# Antibody Fv variants modelled against a Mucilaginibacter glutamine cyclotransferase

Target sequence (possibly a single domain of the enzyme): MSQMSYKVMMGNGTEQMIRFDPAEFKNLKVWNVSFDNGQKAMLYKLGNEWMQHNESELDSNSLLTIGKQIDHSLTEG

Starting Fv, heavy and light variable domains: VH: QVQLQQSDAELVKPGASVKISCKASGYTFTYYFMHWVKQKPEQGLEWIGYIDPDNGDTKYNEKFKGKATLTADKSSSTAYMQLNSLTSEDSAVYFCKMSPLGYWGQGTTLTVSS VL: DIVMTQSQKFMSTSLGNRVSVTCKASQNVDNYVAWFQQKPGQSPKTLIYSASNRYSGVPDRFTGSGSGTDFTLTINNVQSEDLAEYFCQQHYGGPPTFGGGTKLEIK

The site centres on a strand and loop running from Ala23 to Trp31 and a neighbouring stretch from Tyr44 to Asn54. Ile70, Asp71 and Leu74 add a helical edge. Target residues carry no prefix, whereas antibody residues are marked H: (heavy) or L: (light) and numbered sequentially along each chain, not by an antibody convention.

In the starting model, CDR-H1 reaches from Glu24 and Lys29 across to Lys45 and the helix, and CDR-H3 lies over Asn27, Leu28 and Leu46. The light chain engages the region around Lys26 and His53. However plausible they look, all structures and binding effects described here are predictions, not measurements. Each mutant is built on and compared with the template, meaning the best design up to that point.

## H:Tyr50Asn

H:Tyr50Asn is expected to leave binding about the same. This CDR-H2 tyrosine only grazes Glu24 and Asn27, and the smaller asparagine does likewise. A salt bridge appears between H:Lys59 and Glu24, but with no net benefit, perhaps because exposed ion pairs compete with water. The template is kept.

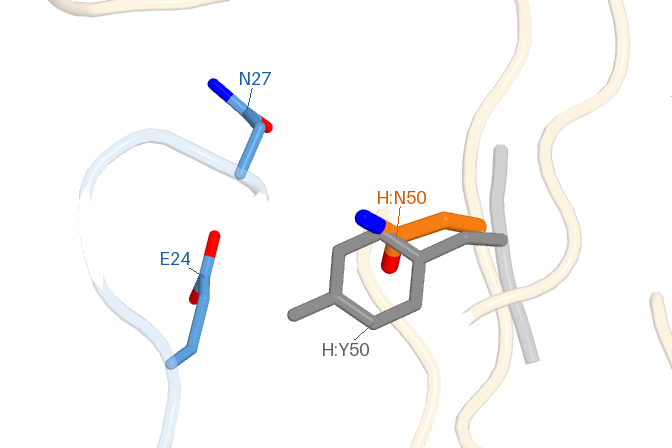
H:Tyr50Asn near Glu24 and Asn27, with the old side chain in gray, the new one in orange and target residues in blue. In every panel, a dashed line is a polar contact in that particular model; the description keeps to bonds found in a majority of the models.

## H:Leu101Pro

The calculation is indifferent to H:Leu101Pro. Leucine in CDR-H3 rests against Leu28 and Leu46, while proline only skims Leu46 and Gly47. The contacts do not explain why giving up this hydrophobic packing costs so little. The change is not adopted.

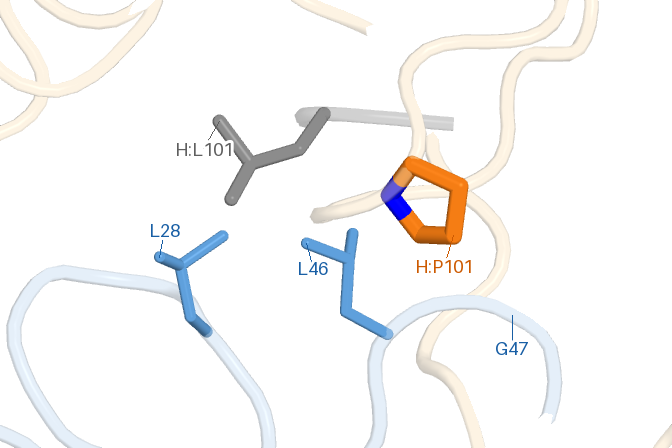
H:Leu101Pro with Leu28, Leu46 and Gly47.

## H:Phe33Trp

H:Phe33Trp is expected to hurt badly. The CDR-H1 phenylalanine sits among Glu24, Asn27, Leu28 and Lys29, in the middle of the site. The tryptophan mutant cannot be placed reliably on the target, so its contacts are unknown. A plausible inference is that this space suits a single ring but not the bulkier indole. The template stands.

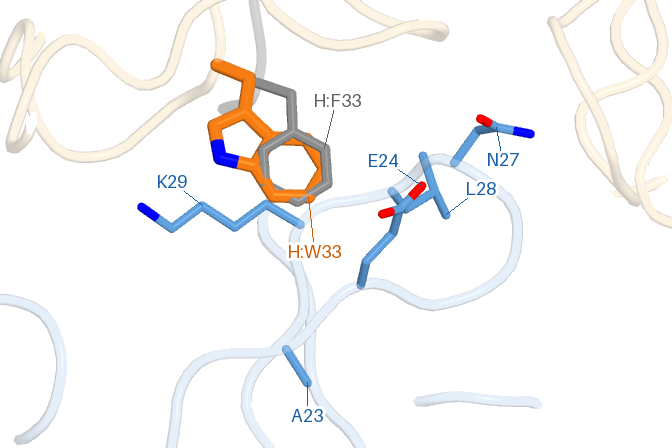
H:Phe33Trp beside Ala23, Glu24, Asn27, Leu28 and Lys29.

## H:Tyr31Trp and H:Lys59Thr

Together, H:Tyr31Trp and H:Lys59Thr are disfavored by the calculation. In the template, H:Tyr31 lies against Lys45, Asp71 and Leu74 and hydrogen-bonds to Asp71, while H:Lys59 in CDR-H2 hydrogen-bonds to Asn27. No trustworthy binding geometry emerges for the mutant. Tryptophan lacks the tyrosine hydroxyl and threonine lacks the reach of lysine, so either could be responsible. Both are discarded.

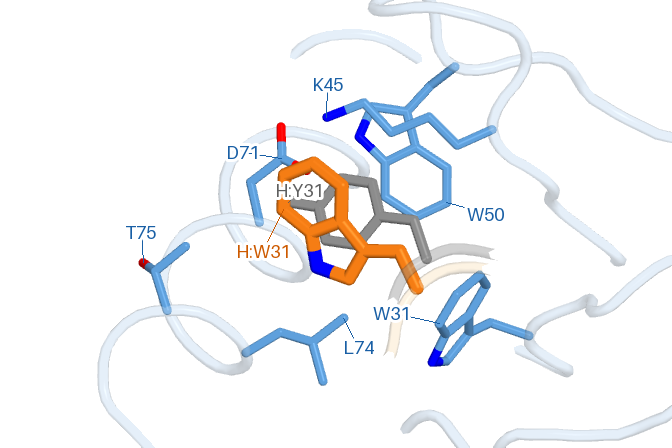
H:Tyr31Trp with Trp31, Lys45, Trp50, Asp71 and Leu74 of the target.

## H:Asp54Leu

No appreciable effect is predicted for H:Asp54Leu. The CDR-H2 aspartate makes only glancing contact with Lys29, whereas leucine settles against Pro22, Trp31 and Leu74. These nonpolar partners suit leucine, but the gain may be offset by losing a negative charge near Lys29. Aspartate stays in the template.

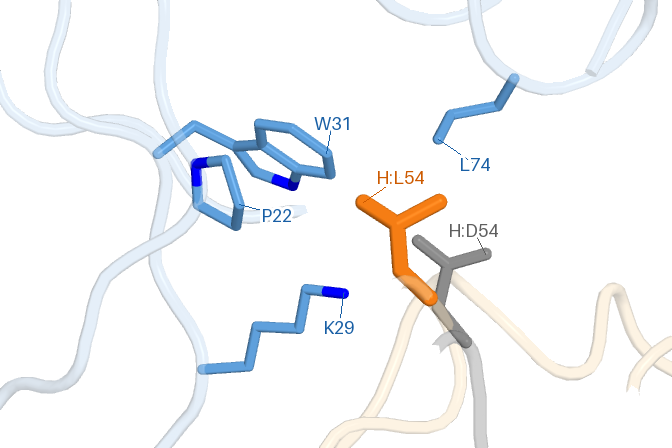
H:Asp54Leu with Pro22, Lys29, Trp31 and Leu74.

## H:Tyr32Arg and L:Pro96Thr

The combination of H:Tyr32Arg and L:Pro96Thr is expected to hurt. Arginine in CDR-H1 retains the tyrosine's hydrogen bond to the Gly47 backbone but loses its packing against Lys45, and it brings a positive charge near that lysine. In CDR-L3, threonine only brushes Asn27, which proline contacted closely. Both positions thus fit more loosely, and the cost cannot be assigned to either alone. Neither change is retained.

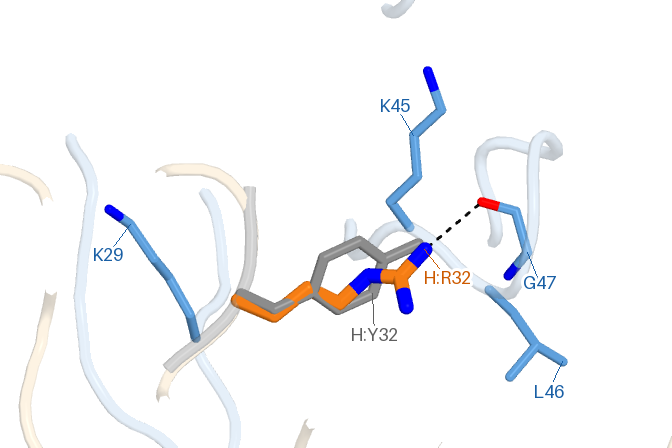
H:Tyr32Arg with Lys29, Lys45, Leu46 and Gly47.

## L:Tyr55Ser

L:Tyr55Ser is neither favored nor disfavored. This CDR-L2 tyrosine has just a marginal contact with Leu46, and serine has no persistent contact with the target. The ring apparently contributes little in this template, which is left as it is.

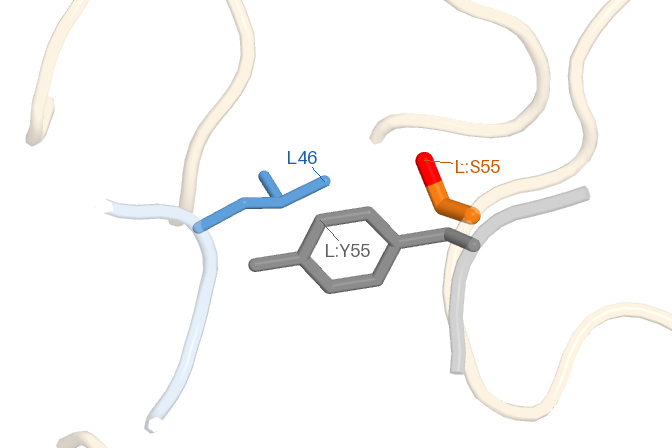
L:Tyr55Ser near Leu46.

## H:Phe33Tyr and H:Asp54Gly

With H:Phe33Tyr and H:Asp54Gly, predicted binding is essentially unaltered. Tyrosine preserves the ring's contacts with Glu24, Asn27, Leu28 and Lys29 and adds a hydrogen bond to the Ala23 backbone. Glycine, like the aspartate it replaces, is only loosely associated with Lys29. Position H:33 appears to have room for a hydroxyl, although opposing effects of the two changes cannot be excluded. The pair is not carried forward.

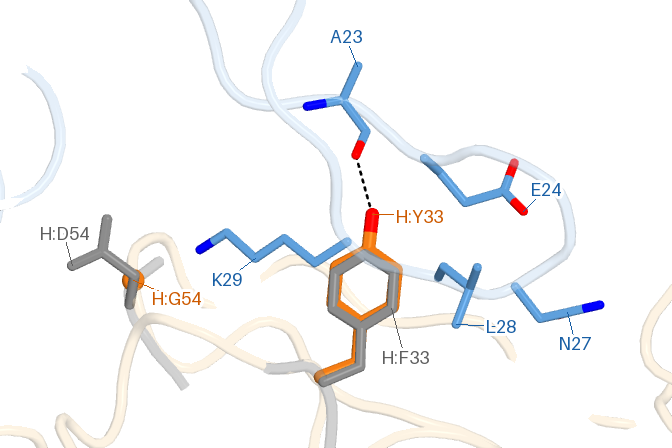
H:Phe33Tyr and H:Asp54Gly with Ala23, Glu24, Asn27, Leu28 and Lys29.

## H:Tyr32Met

H:Tyr32Met is expected to help. Methionine gives up the hydrogen bond to the Gly47 backbone but lies along Leu46 as well as Lys45. Contacts also appear elsewhere: the H:Gly26 backbone hydrogen-bonds to Asn48, H:Tyr31 reaches Trp50, and H:Tyr50 closes on Asn27. A flexible, nonpolar side chain probably follows this surface better than a rigid ring, letting CDR-H1 sit more snugly. This mutant becomes the template.

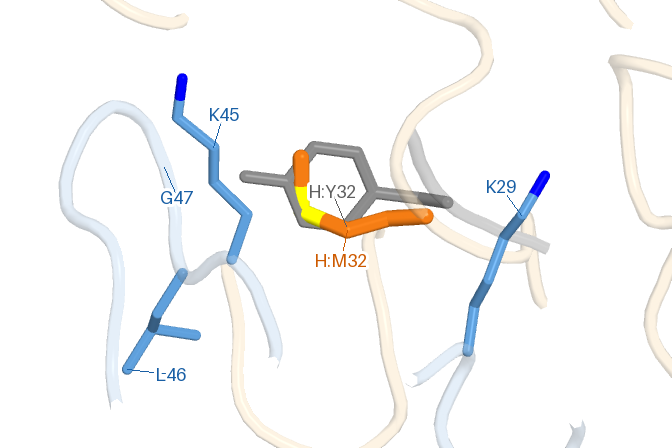
H:Tyr32Met with Lys29, Lys45, Leu46 and Gly47.

## H:Lys59Trp and H:Leu101Ile

Pairing H:Lys59Trp with H:Leu101Ile makes little difference to the calculation. In the current template H:Lys59 merely grazes Asn27; tryptophan instead leans on Glu24, which also gains a hydrogen bond from H:Tyr50. Isoleucine keeps the leucine's contact with Leu28 but exchanges Tyr44 for Leu46, one hydrophobic neighbour for another. The rearranged contacts bring no evident net gain, and the template is retained.

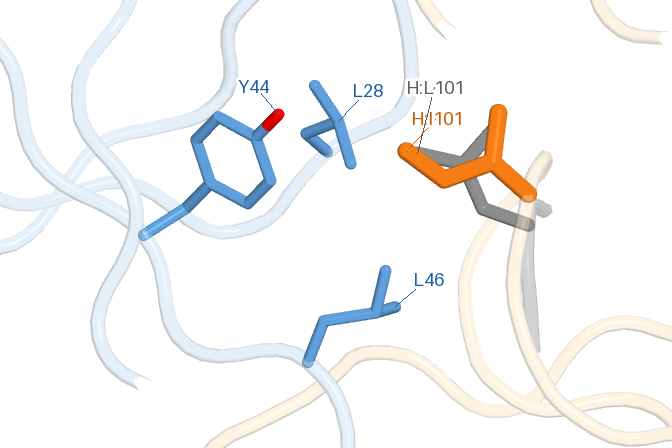
H:Leu101Ile with Leu28, Tyr44 and Leu46.

## L:Tyr49Glu and L:Gly93Pro

The calculation strongly disfavors the mutant carrying L:Tyr49Glu and L:Gly93Pro. Framework residue L:Tyr49 rests on Met51 in the template, whereas glutamate only skirts Tyr44 and Met51. Neither glycine nor proline at L:93, in CDR-L3, holds a contact with the target. Nearby, L:Tyr32 loses its packing with Phe25 and its hydrogen bond to His53, and the L:Tyr92 backbone loses its hydrogen bond to Lys26.

A carboxylate is a poor match for a nonpolar patch, and proline may distort a loop that relies on glycine's flexibility. Either could loosen the light chain's hold, and both changes are dropped.

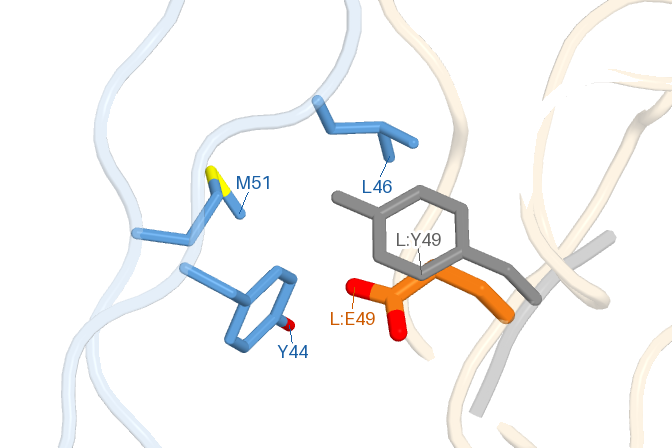
L:Tyr49Glu with Tyr44, Leu46 and Met51.

## H:Phe33Tyr and L:Pro96Val

H:Phe33Tyr together with L:Pro96Val is favored by the calculation. Tyrosine occupies the same position among Glu24, Asn27, Leu28 and Lys29 as phenylalanine, this time without a hydrogen bond to Ala23. Valine, like proline, lies against Asn27. Because the partners are the same, the contacts do not account for the gain. The earlier neutral result with H:Phe33Tyr involved another template and another accompanying change, so it does not single out valine. Both changes enter the template.

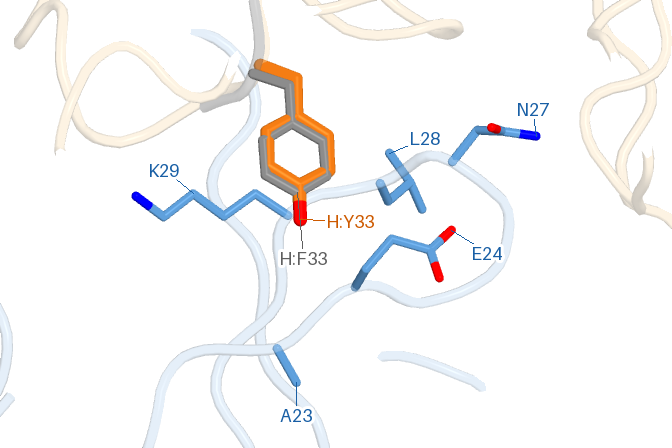
H:Phe33Tyr with Ala23, Glu24, Asn27, Leu28 and Lys29.

## H:Tyr31Lys and H:His35Lys

A large penalty is expected from H:Tyr31Lys and H:His35Lys. In the template, H:Tyr31 nestles among Trp31, Lys45, Trp50, Asp71 and Leu74 and hydrogen-bonds to Asp71. H:His35, also in CDR-H1, contacts Asn27 and hydrogen-bonds to its backbone. The mutant yields no dependable model of the complex. Replacing closely fitted rings with flexible cations probably sacrifices shape complementarity, and target lysines nearby may add repulsion. The individual contributions are unresolved, and the template stays.

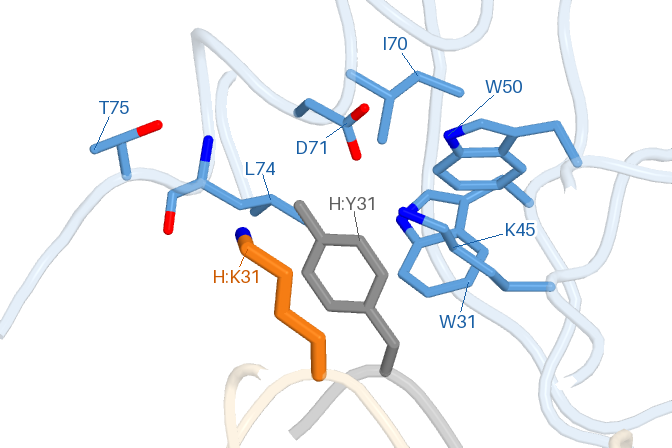
H:Tyr31Lys, with the mutant overlaid on the template's pose, beside Trp31, Lys45, Trp50, Asp71 and Leu74 of the target.

## H:Asp57Asn

The calculation treats H:Asp57Asn as neutral. Neither side chain at this CDR-H2 position makes lasting contact with the target, so removing the charge presumably has little to act on. The change is not kept.

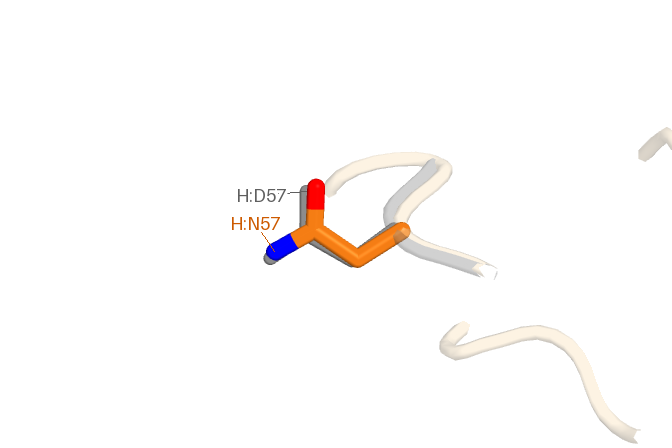
H:Asp57Asn, with no target residue close enough to be drawn.

## L:Tyr92Asp

L:Tyr92Asp is expected neither to help nor to hurt. The CDR-L3 tyrosine lies against Lys26 and hydrogen-bonds to it through its own backbone. Aspartate remains in contact but replaces that bond with a salt bridge. The charges are complementary, yet the exchange seems roughly even, and tyrosine is retained.

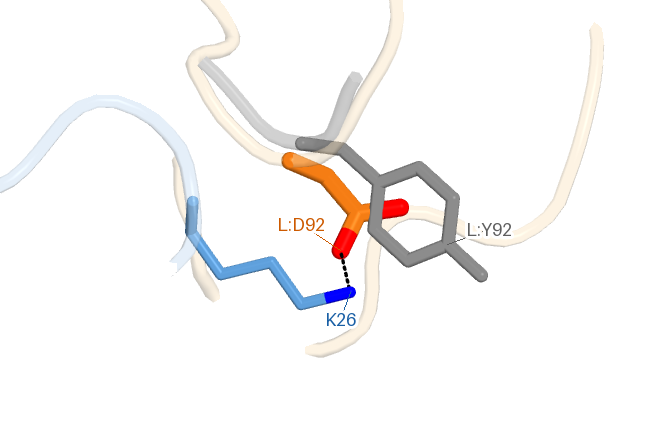
L:Tyr92Asp beside Lys26.

## H:Met32Tyr

Restoring the starting residue with H:Met32Tyr is heavily disfavored. Methionine lies along Lys45, Leu46 and Gly47; tyrosine regains its hydrogen bond to the Gly47 backbone but packs only against Lys45. The hydrogen bond from H:Gly26 to Asn48 disappears, as do the contacts of H:Met98 with Gly47 and of H:Leu101 with Tyr44. This single reversal supports the inference that methionine lets both CDR-H1 and CDR-H3 sit closer to the target. Methionine remains.

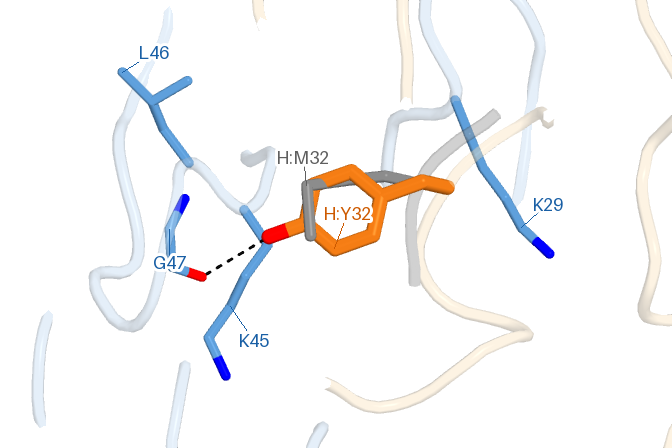
H:Met32Tyr with Lys29, Lys45, Leu46 and Gly47.

## Final design

The best design overall carries H:Tyr32Met, H:Phe33Tyr and L:Pro96Val. The calculation favors it over the starting Fv by a large margin, although confidence in its modelled interface is only moderate.

Final sequence: VH: QVQLQQSDAELVKPGASVKISCKASGYTFTYMYMHWVKQKPEQGLEWIGYIDPDNGDTKYNEKFKGKATLTADKSSSTAYMQLNSLTSEDSAVYFCKMSPLGYWGQGTTLTVSS VL: DIVMTQSQKFMSTSLGNRVSVTCKASQNVDNYVAWFQQKPGQSPKTLIYSASNRYSGVPDRFTGSGSGTDFTLTINNVQSEDLAEYFCQQHYGGPVTFGGGTKLEIK

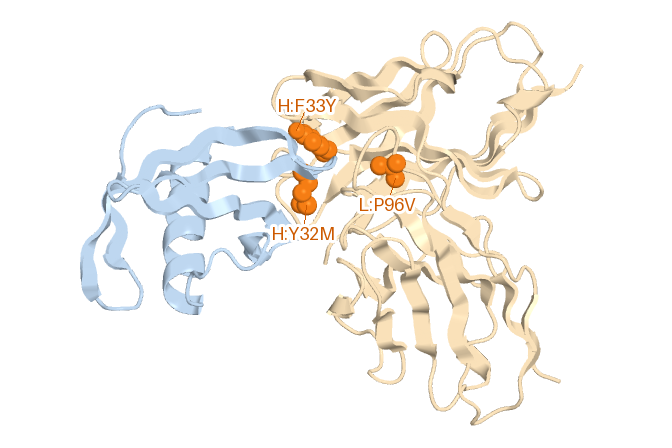
The final complex, with the target in pale blue, the Fv in pale orange and side chains that differ from the start as orange spheres.

## What the predictions favor at this site

CDR-H1 carries much of the modelled interface. The clearest preference is at H:32, where flexible, nonpolar methionine along Lys45 to Gly47 is favored over tyrosine in both backgrounds tested. H:33 suits a single aromatic ring, phenylalanine or tyrosine, beside Asn27 to Lys29. Tyrosine at H:31 links the target's tryptophans to the helix and hydrogen-bonds to Asp71, while histidine at H:35 engages the Asn27 backbone. Both seem worth preserving, although they were replaced only in double mutants.

On the light chain, the predictions favor keeping L:Tyr49 over Met51 and glycine at L:93, with a compact nonpolar residue such as valine at L:96 against Asn27. This evidence also comes from paired changes. The H:Asp52 salt bridge to Lys29 and the hydrogen bonds from L:Tyr32 to His53 and from L:His91 to Lys26 and Asn27 are present in the starting and final models, but those residues were never varied.

The substitutions tried at H:50, H:54, H:57, H:101, L:55 and L:92 are tolerated without predicted gain, even when they add a salt bridge or hydrophobic contact. The calculation argues against tryptophan at H:33 and, less directly, against charged replacements for H:Tyr31, H:32, H:His35 or L:Tyr49. Overall, it favors closely fitting, uncharged side chains at the centre of the site over additional contacts at its rim.